Refining a nanobody against a Marinococcus DUF3219 protein

The starting design was a 122-residue nanobody, modelled across a helix and the neighbouring strands and loops of a DUF3219 domain-containing protein from Marinococcus. Nothing was measured in a lab: every structure and every verdict came from a computational model.

Target sequence: MIYIDSRAFQEETLRRYDRTEEGKQLVEFTFLVTHEEYHDVTVLLYENDFNVQVGESEPFQAEILQYSTDTVNLYEPGSRSRYTLALIEKLTEEPQLFG

Starting nanobody: QVQLQESGGGLVQAGGSLRLSCAAAGRTYYIQMMGWFRQAPGKEREFVGTMFIDFNITYYADSVKGRFIISRDNAKNTVYLQMNSLKPEDTAVYYCAAIAEDDETNRIKNYWGQGTQVTVSS

This is the structural model for those sequences.
């Protein structure tokens, strides 16, 4: 189970979960998107800044490294699109405010 | 770096039509998706519709399905929102958004326009 901003996604395949040469967390997984889920998934992609938790691991802030889909018949009831999503950790460099 | 500029907003009577444009300018990039969001006064920004550019496939929120049409020109840098059968409930600031790969870093970035006002009078 992969959580993105507290939404649970049941991965079909966990292709990668490790660190890049630069030490950033990287997760790549596939999941199925139903007709009813397209709205929320599309909004998520446009936000492109989210908290990711893989199972019970420590969460990390991420952005999209790459995505792809193999089927896009979004209006057919019962259809499912397979998304492949690769998420990479963001560096946290925001100024710290004391107030 | 990438700048999105909306145009075509204005005042229109209920039942009328408007066509919004969103032009992308700036550094070289690969646009994967372009779409539209809107925000009415006192409400959260809501999804209107998107186009998956390489597949030329569109997806719309239920509230606008059948009335709004997203299209693009062959140059890939401009998308349109044709809004038909407008209702007072469509009154909002409309924002263009894009997901694009930056050719310098090969990272996915999201971009947002400044918005264009659409007002539908009854």
């Amino acid at each position: 189970m992969i959580y993105i901003d507290s939404r649970a996604f049941q991965e079909e395949t966990l292709r990668r979960y490790d660190r890049t040469e630069e030490g950033k967390q990287l997760v790549e997984f596939t999941f199925l998107v139903t007709h009813e889920e397209y709205h929320d998934v599309t909004v998520l992609l446009y936000e492109n800044d989210f908290n990711v938790q893989v199972g019970e691991s420590e969460p990390f802030q991420a952005e999209i490294l790459q995505y792809s889909t193999d089927t896009v018949n979004l209006y057919e009831p019962g259809s499912r699109s397979r998304y492949t999503l690769a998420l990479i950790e963001k560096l946290t460099e925001e100024p710290q405010l004391f107030g | 770096q990438v700048q999105l500029q909306e145009s075509g907003g204005g005042l229109v009577q209920a039942g009328g039509s408007l066509r919004l444009s969103c032009a992308a300018a700036g550094r070289t990039y690969y646009i994967q998706m372009m779409g539209w969001f809107r925000q009415a006064p006192g409400k959260e920004r809501e999804f209107v519709g998107t186009m998956f550019i390489d597949f030329n496939i569109t997806y719309y929120a239920d509230s606008v399905k059948g009335r709004f049409i997203i299209s693009r020109d062959n140059a890939k840098n401009t998308v349109y929102l044709q809004m038909n059968s407008l209702k007072p409930e469509d009154t909002a600031v409309y924002y263009c958004a894009a997901i694009a790969e930056d050719d310098e870093t090969n990272r996915i970035k999201n971009y947002w326009g400044q918005g264009t006002q659409v007002t539908v009078s009854s």

Residues are numbered sequentially along each chain, not by an antibody scheme, and belong to the nanobody unless marked as the target's. Target Y46, on the helix, was surrounded by M33, F37, T50, A97 and I99. Framework F47 lay along the same helix, CDR2 reached toward the loop bearing target L74 and Y75, and CDR3 met the strand at target E63 and I64.

Round 1 tried G35F+E101D+N110G. The backbone of G35, in CDR1, hydrogen-bonded to target Y46. In CDR3, E101 grazed target Q66, while N110 bonded to the backbone of target Y46 and E47 and leaned on target N48. The variant underperformed the start in silico and could not be placed reliably. A ring at 35 may have crowded the tyrosine, though glycine at 110 also removed a bonding side chain.

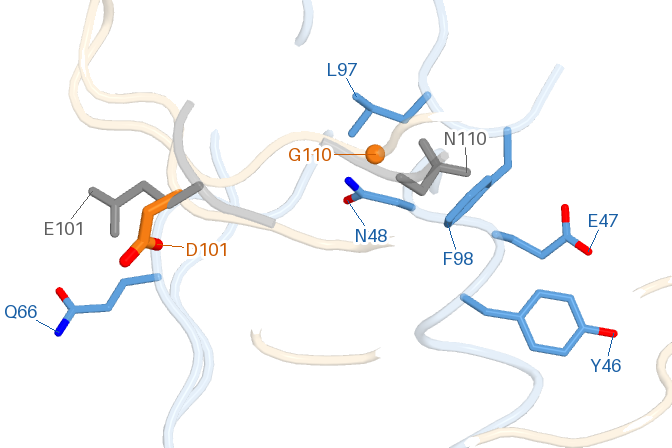
N110G and E101D near target Y46, E47, N48 and Q66, with old side chains gray, new ones orange and target residues blue. Here and below, any dashes link polar atoms that lie close in one sampled model; only those that persist from model to model count as bonds in the text.

Round 2 paired Y59F+K109R. Y59, in CDR2, lay against target Y38, H39, L74 and Y75, and K109, in CDR3, brushed target N48. The pair was predicted to be harmless but no improvement, so the start remained the running best. F59 kept target Y38 and Y75, and R109 found no lasting partner. The hydroxyl at 59 seemed dispensable in this setting.

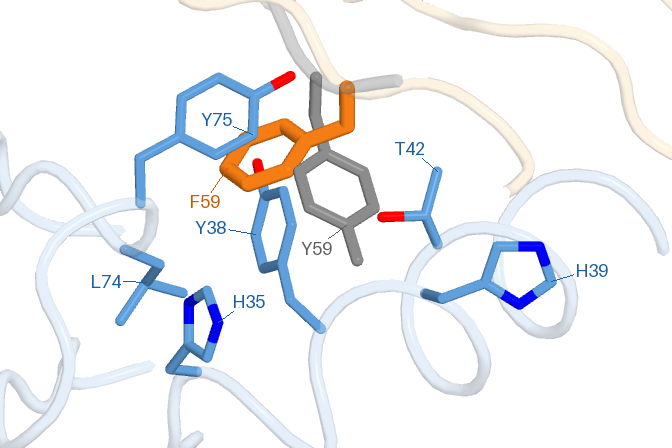
Y59F beside target Y38, H39, L74 and Y75.

In round 3, G35W+F55V replaced the glycine bonded to target Y46 and a CDR2 ring resting on target T69. By the model, this variant was less likely to bind. No dependable pose emerged. Tryptophan may have been too bulky beside the tyrosine, although the smaller side chain at 55 could have contributed.

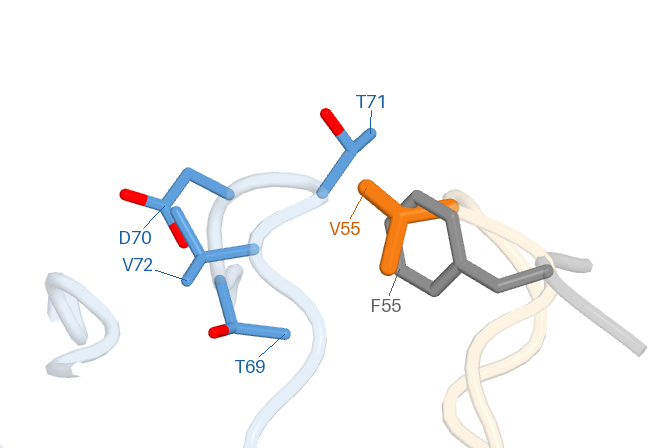
F55V near target T69, D70 and T71.

Round 4 changed CDR3 with E101Y+I108V+N110T. E101 scarcely reached target Q66, I108 touched target I64 and bonded through its backbone to target N48, and N110 held the backbone of target Y46 and E47. The set was predicted to boost binding greatly and became the running best.

V108 kept its predecessor's contacts, reached target Y67 and added a backbone-to-backbone hydrogen bond with target I64. T110 bonded to the backbone of target Y46 and nestled against that residue, while Y101 had no stable contact. Elsewhere, R107 settled against target E63 and I88, and the T58 backbone bonded to target Y75. Compact, beta-branched side chains may have let CDR3 sit closer to the strand, but no single change could be credited.

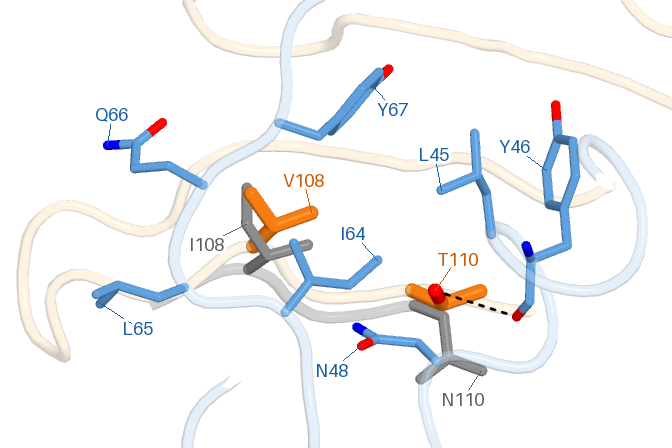
I108V and N110T among target Y46, N48, I64 and Y67.

Round 5 brought Q32L+F55Y+A97L. Q32, in CDR1, touched and hydrogen-bonded to target Y67, F55 now rested on target T71, and A97, in CDR3, met target Y46. The result fell far short of the running best in silico. L32 still touched target Y67 but could not hydrogen-bond to it, Y55 covered target T69 and T71, and L97 stayed on target Y46. The bond from T58 to target Y75 also disappeared. Lost polar contacts or extra bulk at 97 could explain the drop.

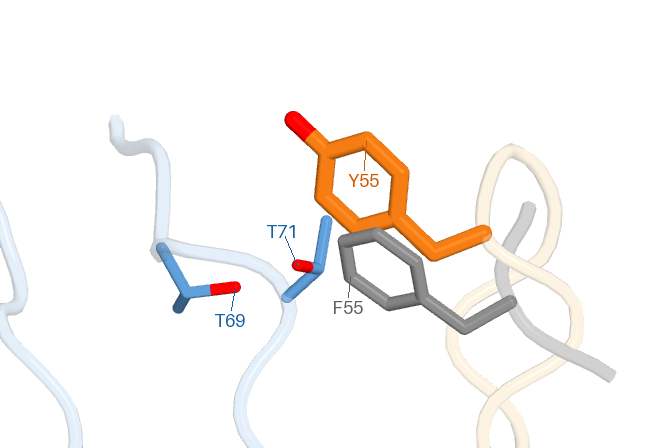
F55Y with target T69 and T71.

Round 6 tested G35N+T50R+F55M. G35 and CDR2's T50 both hydrogen-bonded to target Y46, with T50 also against target T42, and F55 touched target T71. These changes were predicted to be very harmful, and the model found no convincing placement. A long, charged arginine and an added side chain at 35 probably fitted poorly in the close quarters around the tyrosine.

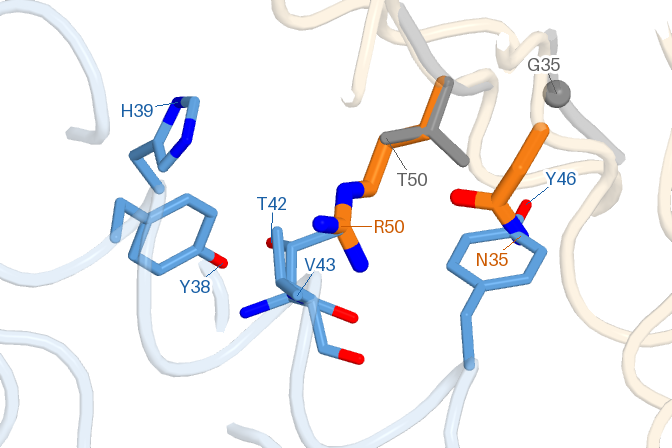
T50R and G35N laid onto the earlier design's pose, near target T42, V43 and Y46.

Round 7 combined G35P+F52I+Y59H. G35 bonded to target Y46, CDR2's F52 touched target Y38, and Y59 lay on target Y38 and H39, bonding to the latter's backbone. The model judged the variant much less likely to bind and left its position uncertain. Proline lacks a backbone NH and restricts the chain, making it a plausible cause, though the CDR2 changes were not tested apart from it.

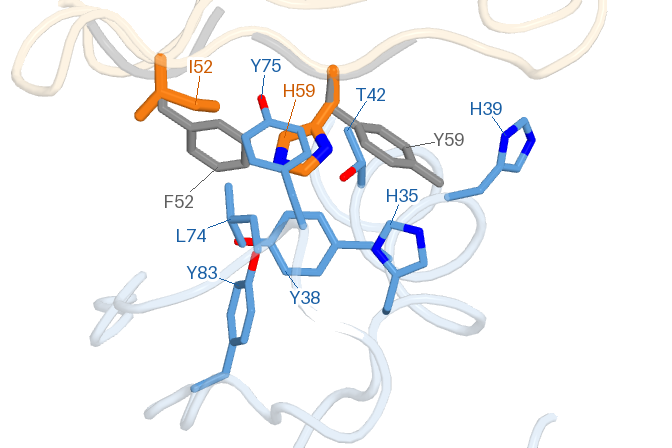
Y59H and F52I laid onto the earlier design's pose, near target Y38, H39 and Y75.

In round 8, F52L+Y59R replaced those same two rings on target Y38, one of which also held target H39. Binding was predicted to diminish. L52 only skimmed target Y38, and R59 stayed against it but lost target H39. This aromatic patch appeared to prefer a ring at one or both positions.

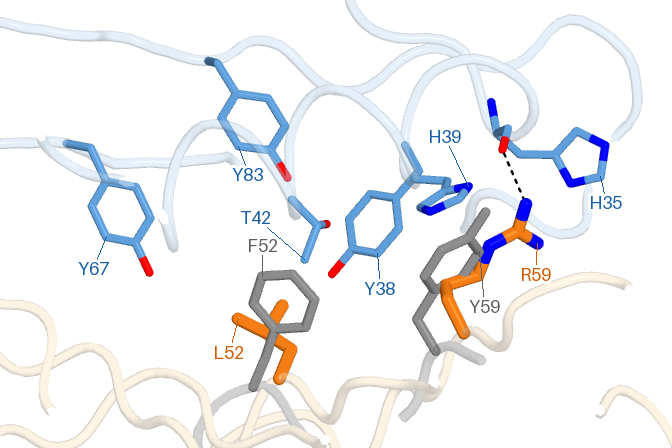
Y59R and F52L near target Y38, H39 and T42.

Round 9 introduced T58V+Y59F+A98E. The backbone of T58, in CDR2, bonded to target Y75, Y59 held target Y38 and H39, and A98, in CDR3, was barely within reach of target Y46. The trio underperformed in silico. V58 lost the bond, F59 touched target Y38, H39 and Y75 without hydrogen bonding, and E98 hardly met the target. The missing bonds or an unpartnered charge at 98 may have been responsible.

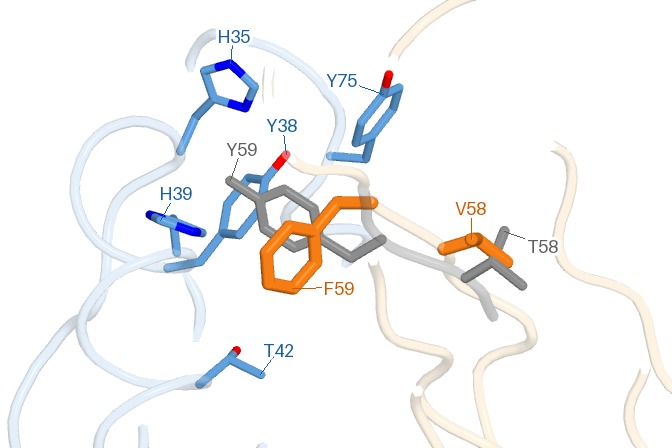
Y59F and T58V near target Y38, H39 and Y75.

Round 10 tried T58V+R107Q. T58 bonded to target Y75, while R107, in CDR3, formed a salt bridge with target E63 and lay on target L65 and I88, close to the like charge of target K24. Predicted binding was essentially unchanged, and the running best stayed. V58 again lost its bond, and V108 lost its backbone bonds too. Q107 hydrogen-bonded to target E63 and kept target L65. Relief from charge repulsion may have offset the losses, and the result suggested that T58V alone did not explain round 9.

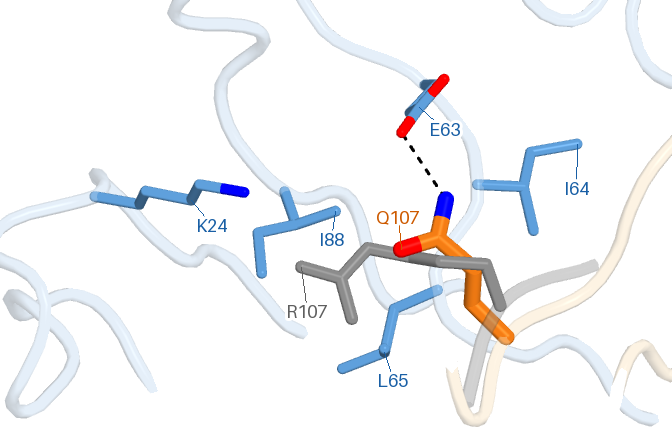
R107Q among target K24, E63, L65 and I88.

Round 11 applied G35F+I57E+I99L. G35 bonded to target Y46, CDR2's I57 touched target L74 and Y75, and CDR3's I99 touched target L45 and Y46. The combination was predicted to diminish binding sharply, with no trustworthy pose. Bulk at 35 was again a suspect, as was a charge placed against a hydrophobic stretch of loop.

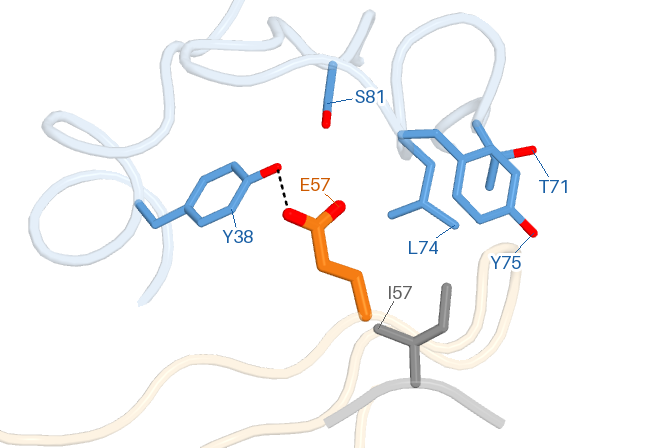
I57E near target T71, L74 and Y75.

In round 12, Q32L+F55L replaced the glutamine bonded to target Y67 and the ring on target T71. The pair underperformed badly in silico. L32 kept contact but lost the hydrogen bond, L55 only grazed target T69, D70 and T71, and R107 left target L65. Q32L was shared with round 5, which pointed toward the glutamine's bond without isolating it.

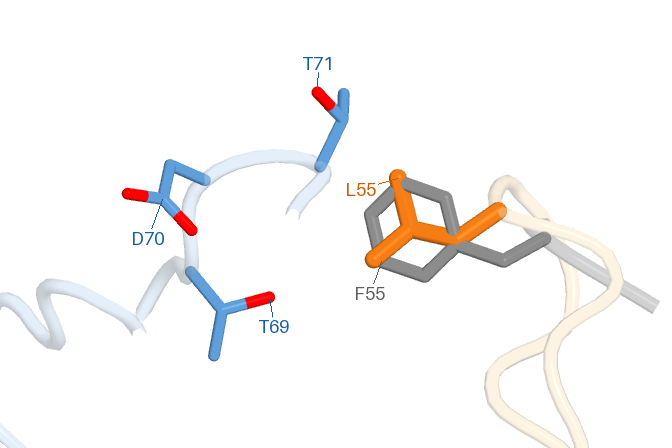
F55L beside target T69, D70 and T71.

Round 13 made T50I+F52Y+T110S. T50 touched target T42 and Y46 and bonded to the latter, F52 met target Y38, and T110 lay against target Y46, bonded to its backbone. By the model, binding became far less likely, and no clear pose was found. Removing the hydroxyl at 50 and the methyl at 110 may have loosened the hold on target Y46 from both sides.

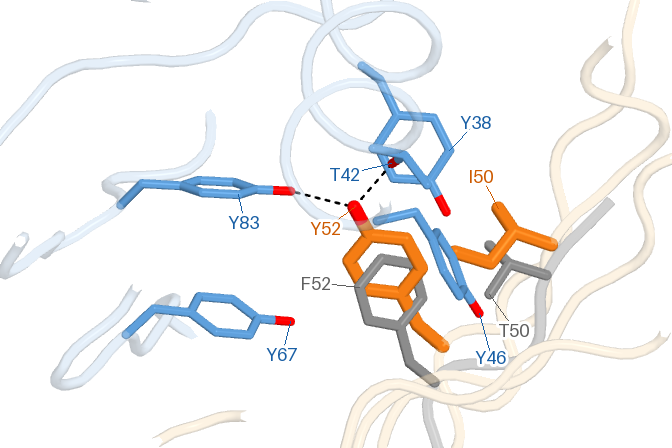
F52Y and T50I near target Y38, T42 and Y46.

Round 14 paired F55E+I99L. F55 rested on target T71, and I99 on target L45 and Y46. The pair was predicted to be helpful and became the running best. E55 still touched target T71, while L99 kept both partners and extended to target Y67. Around CDR2, I57 met target T71, Y59 traded target H39 for target L74, the Y60 backbone bonded to target Y38, and T58 lost its bond. Leucine's different branching may have filled the hydrophobic space better, though glutamate could share the credit. I99L now looked an unlikely cause of the drop in round 11.

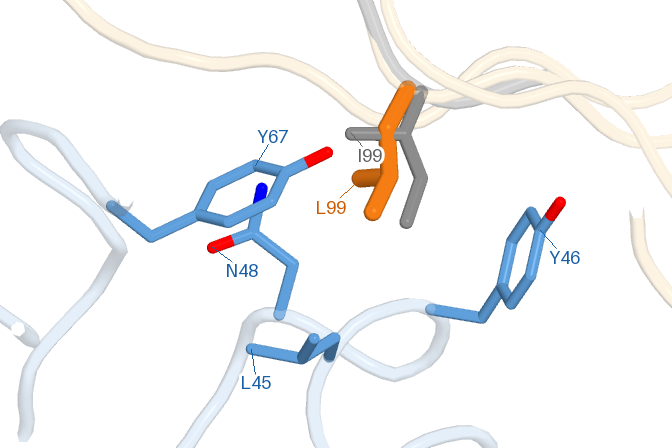
I99L among target L45, Y46 and Y67.

Round 15 tested F52D+L99Q+R107E. F52 now touched target T69, L99 met target L45, Y46 and Y67, and R107 was salt-bridged to target E63. The changes were predicted to be severely harmful, leaving the model unsure of the placement. Glutamate at 107 would face a like charge on target E63, and glutamine at 99 would put a polar group in a hydrophobic site, so either was a plausible cause.

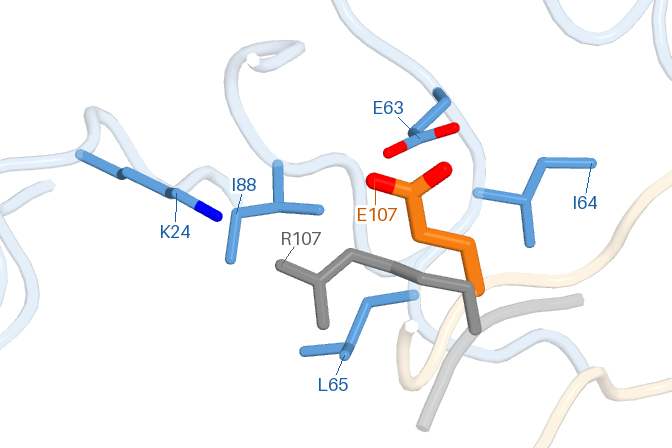
R107E laid onto the earlier design's pose, near target K24, E63 and L65.

Round 16 involved M33I+G35R+N106D. M33, in CDR1, lay on target L45 and Y46, G35 bonded to target Y46, and N106, in CDR3, brushed target L65. The variant underperformed by a wide margin in silico and had no reliable pose. As with the earlier replacements of G35, a lack of room was a likely reason, though the accompanying changes prevented a firm conclusion.

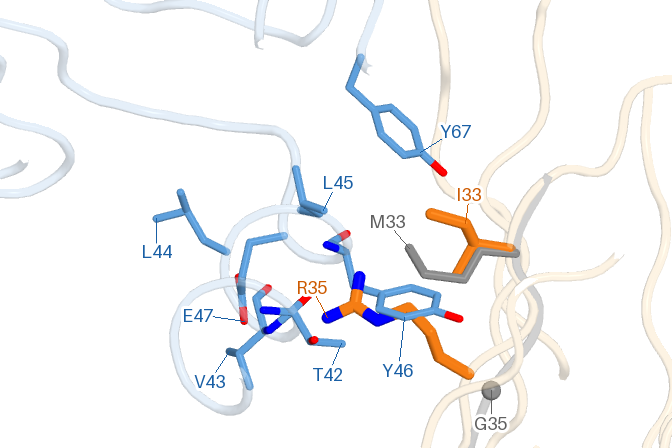
G35R and M33I laid onto the earlier design's pose, near target V43, L45 and Y46.

In round 17, F52I+I57Y altered the CDR2 residues touching target T69 and T71, respectively. The model found binding about as likely as before, so the running best was kept. I52 had no consistent contact, while Y57 reached target L74 and Y75. Y59 regained target H39, but Y60 lost its contacts. Gains and losses seemed to cancel, suggesting that this edge could be covered in more than one way.

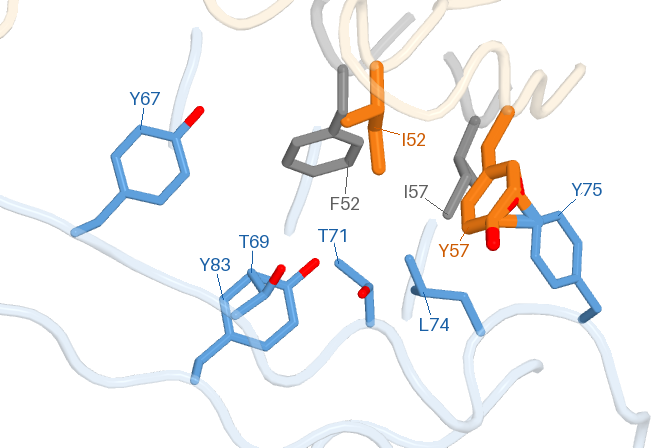
I57Y and F52I near target T69, T71, L74 and Y75.

Round 18 tried V108T+K109R. V108 touched target I64 and Y67, with backbone bonds to target N48 and I64, and K109 by now formed a salt bridge with target E63. The pair was predicted to be harmful. T108 kept the backbone bonds but lost target Y67, and R109 lost the salt bridge, merely brushing target N48. Threonine is shaped like valine but more polar, which may have suited the site less well. K109R had seemed harmless in round 2, but the lysine then had no salt bridge to lose.

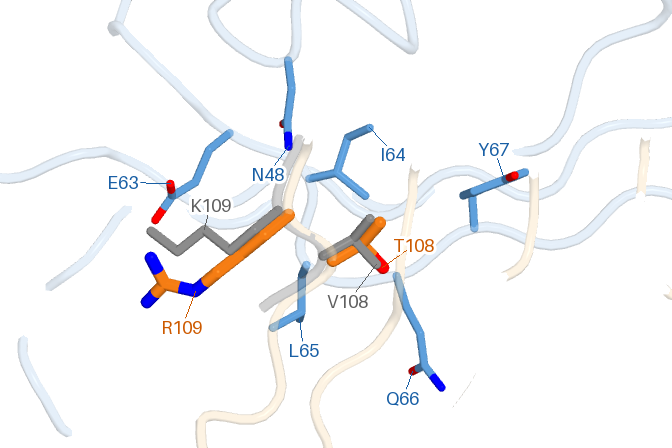
V108T and K109R near target N48, E63, I64 and Y67.

The best design overall came from round 14 and carried F55E+I99L+E101Y+I108V+N110T. It far outperformed the start in silico, although the model was only moderately confident of its interface.

Final nanobody: QVQLQESGGGLVQAGGSLRLSCAAAGRTYYIQMMGWFRQAPGKEREFVGTMFIDENITYYADSVKGRFIISRDNAKNTVYLQMNSLKPEDTAVYYCAALAYDDETNRVKTYWGQGTQVTVSS

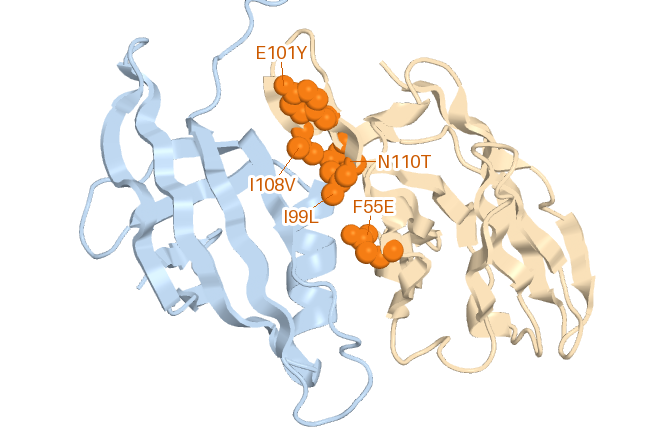
The whole final complex, with the target pale blue, the nanobody pale orange and side chains that differ from the start as orange spheres.

The predictions favor a binder that closely encloses target Y46, using hydrophobic side chains at 33, 37 and 99, small residues at 35 and 97, and threonines at 50 and 110 for hydrogen bonds, with F47 along the same helix. Target Y67 appears best served by a hydrogen-bonding glutamine at 32 and by leucine at 99 and valine at 108, whose backbone pairs with target I64. Target E63 suits positive or hydrogen-bonding partners, here R107 and K109, and target Y38 suits an aromatic ring at 59. Positions 52, 55, 57 and 58 look more adaptable.

The predictions argue against replacing G35, crowding target Y46, removing the hydrogen bonds at 32 and 50, putting polar groups at 99 or 108, and facing target E63 with an acid. Because every round combined changes, these preferences are inferences from computed results.